User: What is the target, and where does the binder sit?

Expert: It is a DUF924 domain-containing protein from Colwelliaceae. A nanobody lies across a mostly helical site with aromatic, hydrophobic and charged side chains. The structures and binding effects here are all model predictions, and experiments might show otherwise.

User: These are the sequences, each numbered sequentially rather than by an antibody scheme.

Target: MDKNINVIIDFWFGKIEQELSAAKKNQLWYLSTAQDDATITRQFEHLYERALQGQLNCWSETAKGTMALIIVLDQLPRNMYRGTDKAFKSDHLALQYCLLGLAKGYDKQLSLVERSFFYHPLEHAEDINMQQRCVVEFQRLQQEYQGEKQRQFIRSSLEFAKLHLDIIEQFGRFPYRNQVLGRVSTAEEIEFIEKGVNFGQTRN

Starting nanobody, our first incumbent: QVQLQESGGGLVQPGGSLRLSCAASGDINRYRTVGWYRQSPGKQRELVATIGNFEVIIHVYSVKGRFTISRENAKNAWYLQMNSLKPEDTGVYYCHAVFDKEYESWGQGTQVTVSS

Here is the predicted structure of the unmutated complex.
């Protein structure tokens, strides 16, 4: 197998113990610095370009290879191209690999933390059916793991999947992408972006 | 987006303490992580501390255990307890909340000045 598959997985997840990554990986995943983004660009932009052109499709023949494709096409562009429309350009490809892998049961061969990212293309889709599928997949995970930290992780992941579904139910798209994608926001979307009112309706 | 408002900044002598508070207008349980950044004069804004929904705490710059982050979900608030303050800790402190990599909120900032 291509050695780059393991390089990507080890970079993103680090050592996985008891189905989870070390807590410090949350900084890479959600709070990456400009240095993190530069490191990702330097190490992985060439692989991203090959994946975008279909040159790494053979990775989709295994669960680990599919996981690596999803990271490269779904996660890394959000680091490399932060604040631009290019951050979302390959979401459709990541989703295609996610759906292919689900049909083959590849997610079930992965650790819990890997499975959570395997489903992220569903959560990132501006499509109600994909959003509903994401919620279902996390609901199934609740029955598969018994550890306290594992259940906490799944509960949190499910809550965020439901919040993303709520946004797509309300607007059909993610309003906070509108400016970067050159989409004109509705008045309701502007209120959601700027004040959070649509997200939880203030009683005042 | 949730509106974030910092409080608790001010002027303090070296070795002193301050407690920063961030009040959010919305339910902070809906955010993956909440935290604090700071910007010192002439420097870029940098992470100080974060705390996630399942109690994952990251102190990236803090160092030596002088700063402690905590959160009160019922009050939609989080705090930065800053002990043993040094002149180098002077800067504007911003509260920060992350829904995902694409959607985050910032407070307006509160000034902390540590003056000998």
């Amino acid at each position: 197998m291509d050695k780059n598959i393991n390089v990507i997985i080890d970079f993103w997840f680090g050592k996985i113990e008891q189905e989870l990554s070390a807590a410090k990986k949350n900084q890479l995943w959600y709070l990456s610095t400009a240095q993190d983004d530069a490191t990702i660009t330097r190490q992985f932009e060439h692989l991203y370009e090959r994946a975008l052109q279909g040159q790494l499709n053979c990775w989709s023949e295994t669960a680990k290879g599919t996981m690596a494709l999803i990271i490269v096409l779904d996660q890394l562009p959000r680091n490399m191209y932060r604040g631009t429309d290019k951050a979302f350009k390959s979401d459709h490809l990541a989703l295609q690999y996610c759906l292919l892998g689900l049909a083959k049961g590849y997610d079930k061969q992965l650790s819990l933390v890997e499975r959570s990212f395997f489903y992220h293309p569903l959560e990132h889709a501006e499509d109600i059916n994909m959003q509903q599928r994401c919620v279902v997949e996390f609901q199934r995970l609740q029955q598969e793991y018994q550890g306290e930290k594992q259940r906490q992780f799944i509960r949190s992941s499910l809550e965020f999947a439901k919040l993303h579904l709520d946004i797509i139910e309300q607007f059909g798209r993610f309003p906070y992408r509108n400016q970067v994608l050159g989409r004109v926001s509705t008045a309701e979307e502007i209120e959601f972006i700027e004040k959070g009112v649509n997200f939880g309706q203030t009683r005042n | 987006q949730v509106q974030l408002q910092e409080s608790g900044g001010g002027l303090v002598q070296p070795g002193g303490s301050l407690r920063l508070s961030c009040a959010a207008s919305g339910d902070i349980n809906r955010y993956r992580t909440v935290g604090w950044y700071r910007q010192s004069p002439g420097k870029q804004r940098e992470l100080v501390a974060t705390i996630g929904n399942f109690e994952v705490i990251i102190h990236v710059y803090s160092v030596k255990g002088r700063f402690t982050i905590s959160r009160e979900n019922a009050k939609n608030a989080w705090y930065l307890q800053m002990n043993s303050l040094k002149p180098e800790d002077t800067g504007v402190y911003y509260c920060h909340a992350v829904f995902d990599k694409e959607y985050e909120s910032w407070g307006q900032g509160t000034q902390v000045t540590v003056s000998s």

What does H96->W do in CDR3?

Expert: It is expected to reduce affinity sharply. Tryptophan packs against target L31, which histidine only grazes, but binder V56 loses target A23 and binder K101 loses a hydrogen bond to target Q75's backbone. The larger ring may displace the binder.

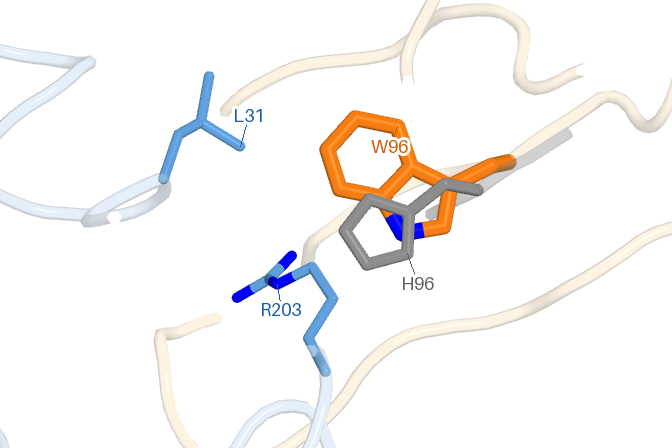
H96->W near target L31 and R203, with the old side chain gray, the new one orange and target residues blue. These views use one predicted model apiece and draw its polar contacts as dashes; the text counts only contacts that most of the models share.

User: And D100->H, also in CDR3?

Expert: This is expected to reduce affinity. Aspartate hydrogen-bonds to target H164 and Y176, whereas histidine reaches only Y176. A ring may fit this polar spot less well than a short side chain.

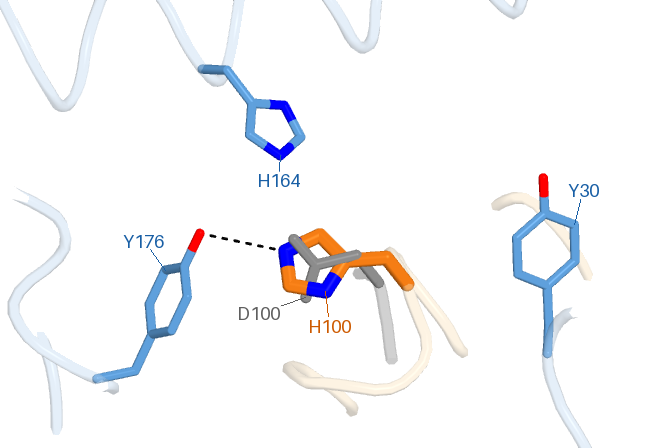
D100->H with target Y30, H164 and Y176.

User: What about R32->V in CDR1 with F99->I in CDR3?

Expert: The pair is expected to reduce affinity greatly, and no reliable pose emerges. In the incumbent, R32 hydrogen-bonds to target Y30 and lies against Y30 and F160, while F99 covers target F160, L163, H164 and I167. Shorter, branched residues may not span these surfaces, though neither substitution is isolated.

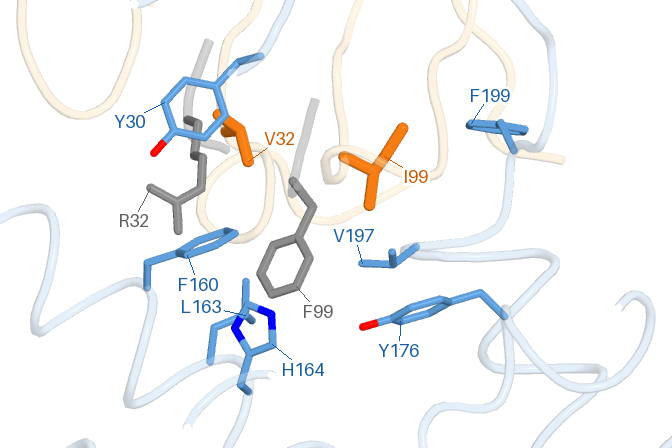
R32->V and F99->I with target Y30, F160, L163 and H164.

User: How do N29->G and Y31->H fare in CDR1?

Expert: Together they are expected to reduce affinity. Both original residues brush target F160, and N29 also brushes target E159. Glycine makes no lasting contact, histidine rests on E159, and binder K101 loses its bond to target Q75's backbone. Glycine might loosen the loop, but the cause is uncertain.

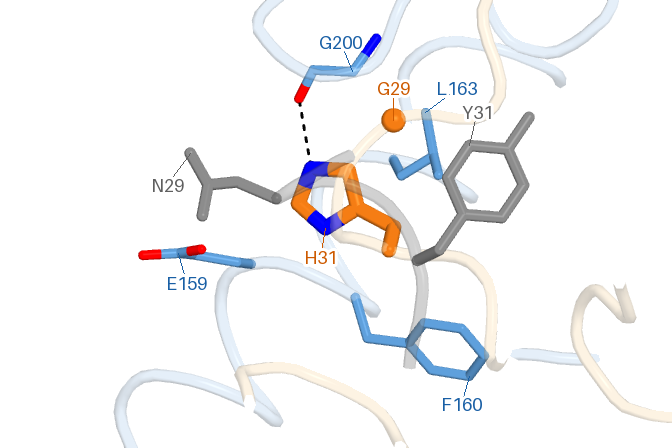
N29->G and Y31->H with target E159, F160 and L163.

User: What happens with I58->D in CDR2?

Expert: Predicted affinity is about unchanged. Isoleucine packs against target Q27, while aspartate just reaches target K24. New contacts elsewhere, including a hydrogen bond from binder Y37 to target L31's backbone, may compensate.

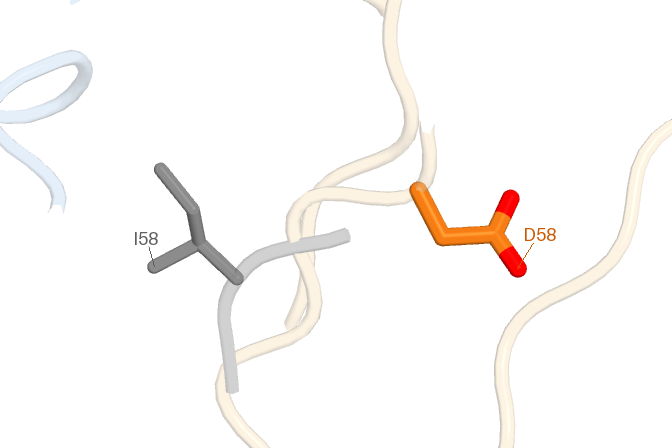
I58->D, with the old binder overlaid on the new pose and no target residue close enough to draw.

User: And F54->Y with I58->M, both in CDR2?

Expert: Little change in affinity is expected. Phenylalanine contacts target Q152, F153 and S156, and tyrosine keeps only S156. Methionine takes over isoleucine's contact with target Q27. Both substitutions roughly preserve the side chain's character, which may explain the tolerance.

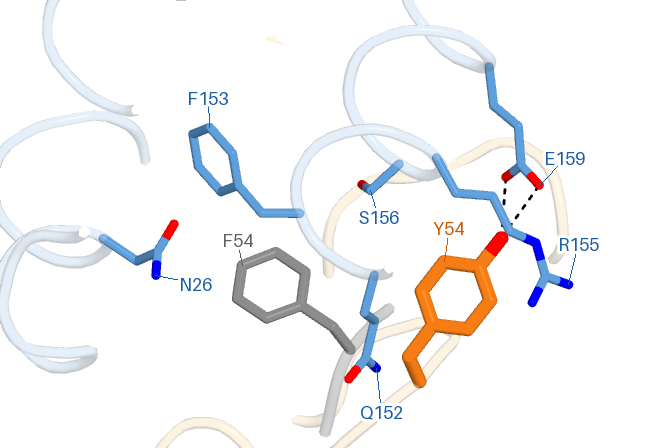
F54->Y with target Q152, F153 and S156.

User: What if I58->S comes with D100->T?

Expert: Affinity is expected to stay similar. Serine replaces packing against target Q27 with a hydrogen bond. Threonine gives up both of aspartate's hydrogen bonds and only skims target H164. Those bonds may be dispensable when the residue stays small, unless serine offsets their loss.

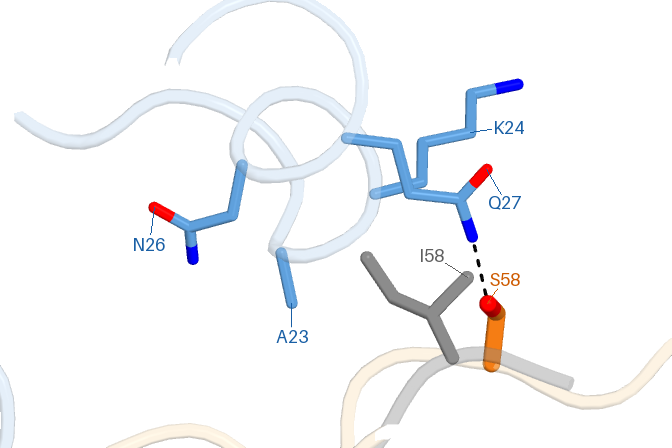
I58->S with target A23, K24, N26 and Q27.

User: Back in CDR1, what about R30->N with Y31->S?

Expert: This design is expected to reduce affinity severely, and its placement on the target becomes uncertain. The original R30 lies against target L163, and Y31 lightly touches target F160. Shortening both may uncover that hydrophobic patch or alter the loop.

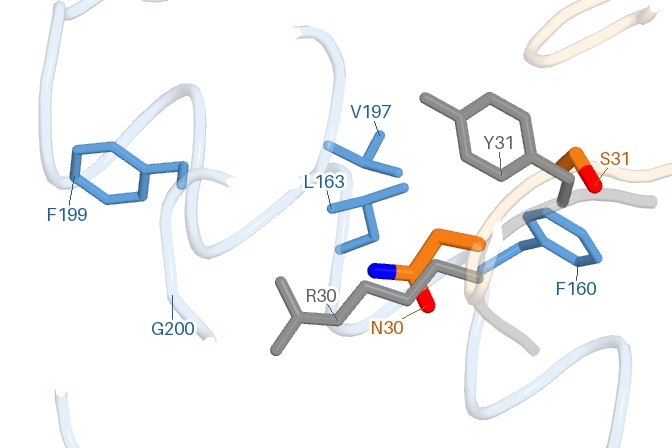
R30->N and Y31->S with target F160, L163 and V197.

User: What does F54->K do?

Expert: It leaves predicted affinity roughly level. The ring's contacts with target Q152, F153 and S156 give way to a glancing one with target E159. Lysine's positive charge may suit that acidic neighbor, although no salt bridge appears.

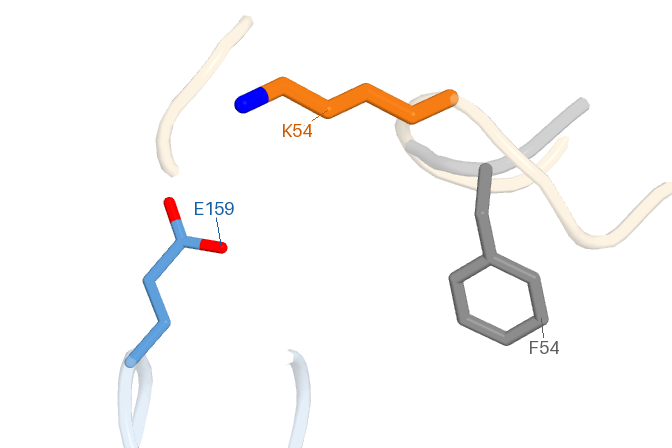
F54->K near target E159, with the old binder overlaid on the new pose.

User: And Y103->F in CDR3?

Expert: No real affinity change is expected. Phenylalanine keeps the contact with target Y176 and adds target F192 and G196. The ring seems sufficient without its hydroxyl. The starting nanobody remains the incumbent.

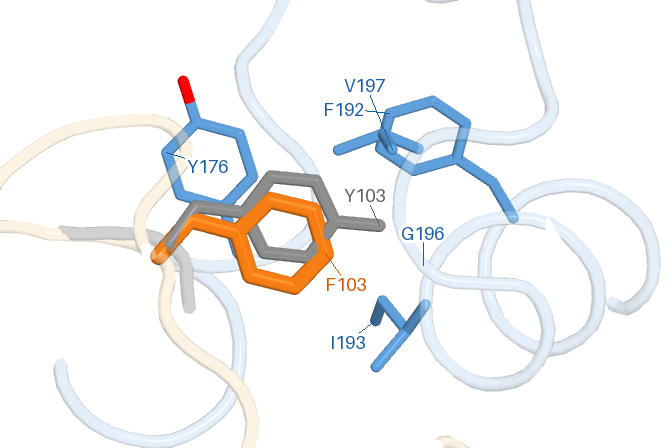
Y103->F with target Y176, F192 and G196.

User: How about T33->A in CDR1?

Expert: It is expected to enhance affinity, and this design becomes the incumbent. Threonine presses against target L31, whereas alanine touches it lightly, and binder F99 gains contact with target Y176. Removing the branched side chain may let the binder settle more comfortably.

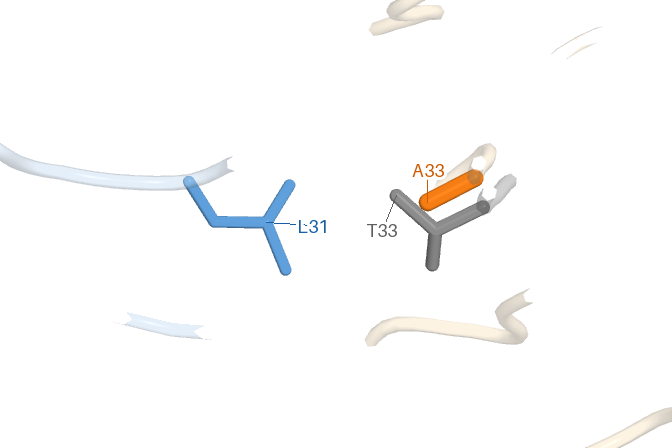
T33->A beside target L31.

User: From there, what do A33->T and V34->M do?

Expert: They are expected to reduce affinity, so A33 and V34 stay. Threonine again packs against target L31, while neither residue at binder position 34 holds a target contact. This fits a preference for alanine at 33, though methionine could contribute from within the nanobody.

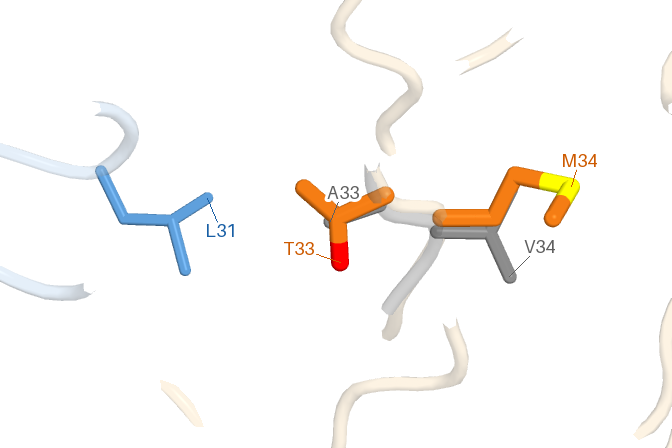
A33->T and V34->M near target L31.

User: What about F54->D?

Expert: This substitution is expected to reduce affinity. Aspartate trades packing against target Q152 and S156 for a hydrogen bond to target N26. Since lysine is tolerated in the starting design, losing the ring may matter less than having a short, negative side chain in the region of target E159.

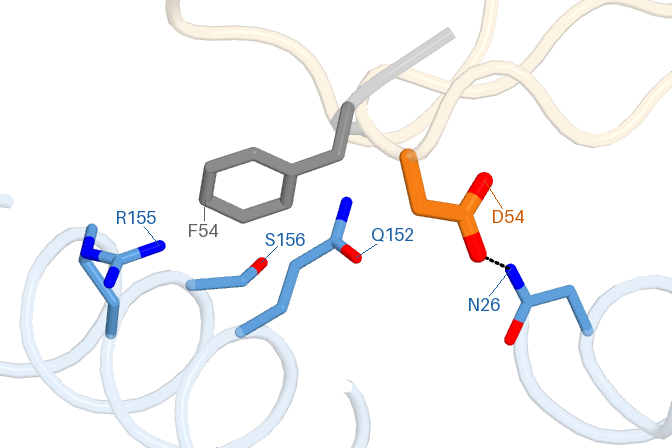
F54->D with target N26, Q152 and S156.

User: And G52->I with E55->W in CDR2?

Expert: The pair is expected to enhance affinity, making a new incumbent. Neither original residue holds a target contact. Isoleucine now nestles against target N26, Y30 and L31, and tryptophan covers target K149, Q152 and F153. The pose shifts, with binder F54 gaining target F160 as binder F99 loses target F160 and H164. Burying more surface probably helps, but the two contributions cannot be separated.

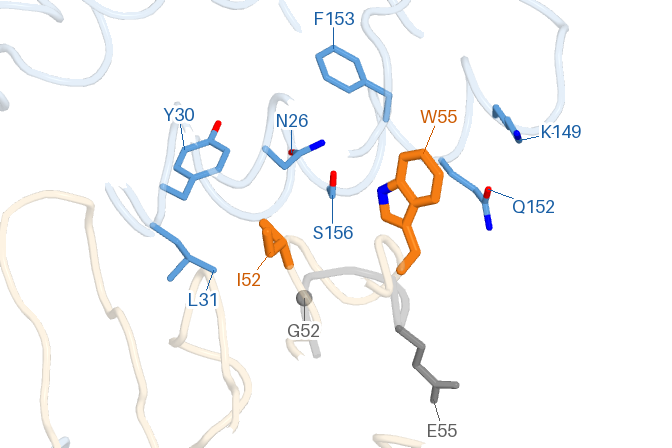
G52->I and E55->W with target N26, Y30, L31, K149, Q152 and F153.

User: What comes of N53->S in CDR2 with K101->R in CDR3?

Expert: These are expected to enhance affinity, and both join the incumbent. Serine drops asparagine's hydrogen bond to target N26 and skims target Y30, S156 and F160. Arginine retains lysine's hydrogen bonds to target Q75, N79 and R82 and its packing against target R78, and adds target Y30. Its flat guanidinium group may suit that ring despite R82's nearby positive charge, though serine could also account for the gain.

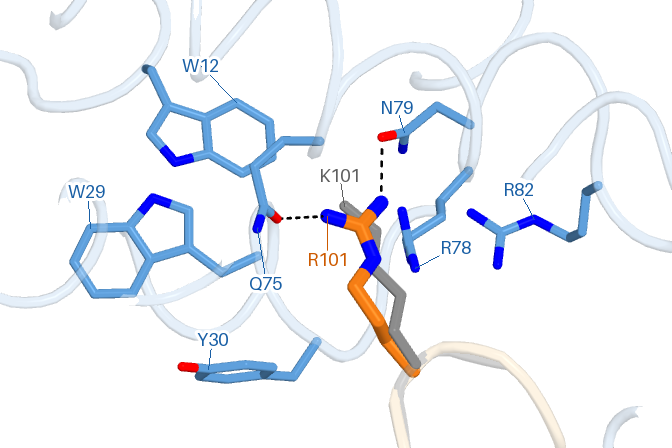
K101->R with target Y30, Q75, R78, N79 and R82.

User: And F99->L with R101->Y?

Expert: That combination is expected to reduce affinity, so the incumbent stands. Leucine loses phenylalanine's contact with target Y176 and only grazes target G196. Tyrosine leaves arginine's hydrogen-bond network for target H124 and Y176. Binder D100 also loses its bond to target H164, and binder E102 its salt bridge to target R177. Either substitution could be unseating CDR3.

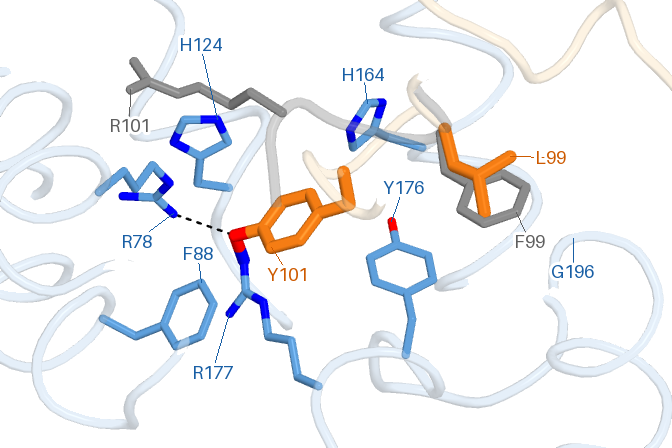
F99->L and R101->Y with target R78, H124, Y176 and G196, the old binder overlaid on the new pose.

User: Which design is best overall?

Expert: The one carrying T33->A, G52->I, N53->S, E55->W and K101->R. It is expected to enhance affinity greatly over the start, and its interface is predicted with confidence.

Final sequence: QVQLQESGGGLVQPGGSLRLSCAASGDINRYRAVGWYRQSPGKQRELVATIISFWVIIHVYSVKGRFTISRENAKNAWYLQMNSLKPEDTGVYYCHAVFDREYESWGQGTQVTVSS

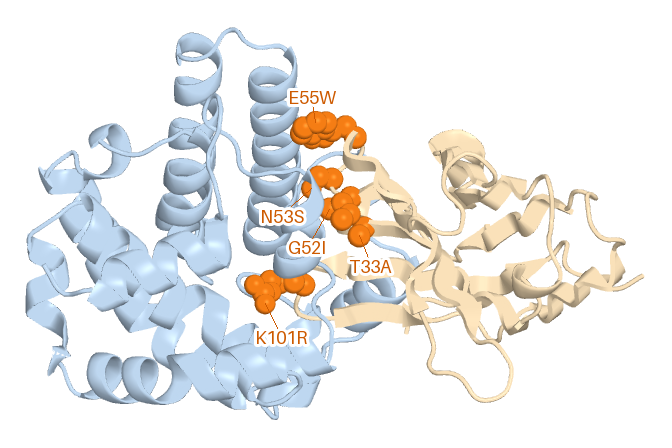
The final complex, with the target pale blue, the binder pale orange and side chains that differ from the start as orange spheres.

User: What does this target want from a binder?

Expert: The predictions favor a small residue at binder position 33 beside target L31, and hydrophobic bulk at 52 and 55, tested together, against target Y30, L31 and F153. In CDR3 they favor a long, positive hydrogen-bond donor at 101 for target Q75 and N79, a short polar residue at 100, and aromatic rings at 99 and 103 against target Y176. Binder E102, never varied, forms salt bridges with target R78 and R177. Binder position 58 appears permissive.

They disfavor tryptophan at binder position 96, histidine at 100 and aspartate at 54. They also argue for keeping binder N29, R30, Y31, R32 and F99, although the evidence for those comes only from paired substitutions.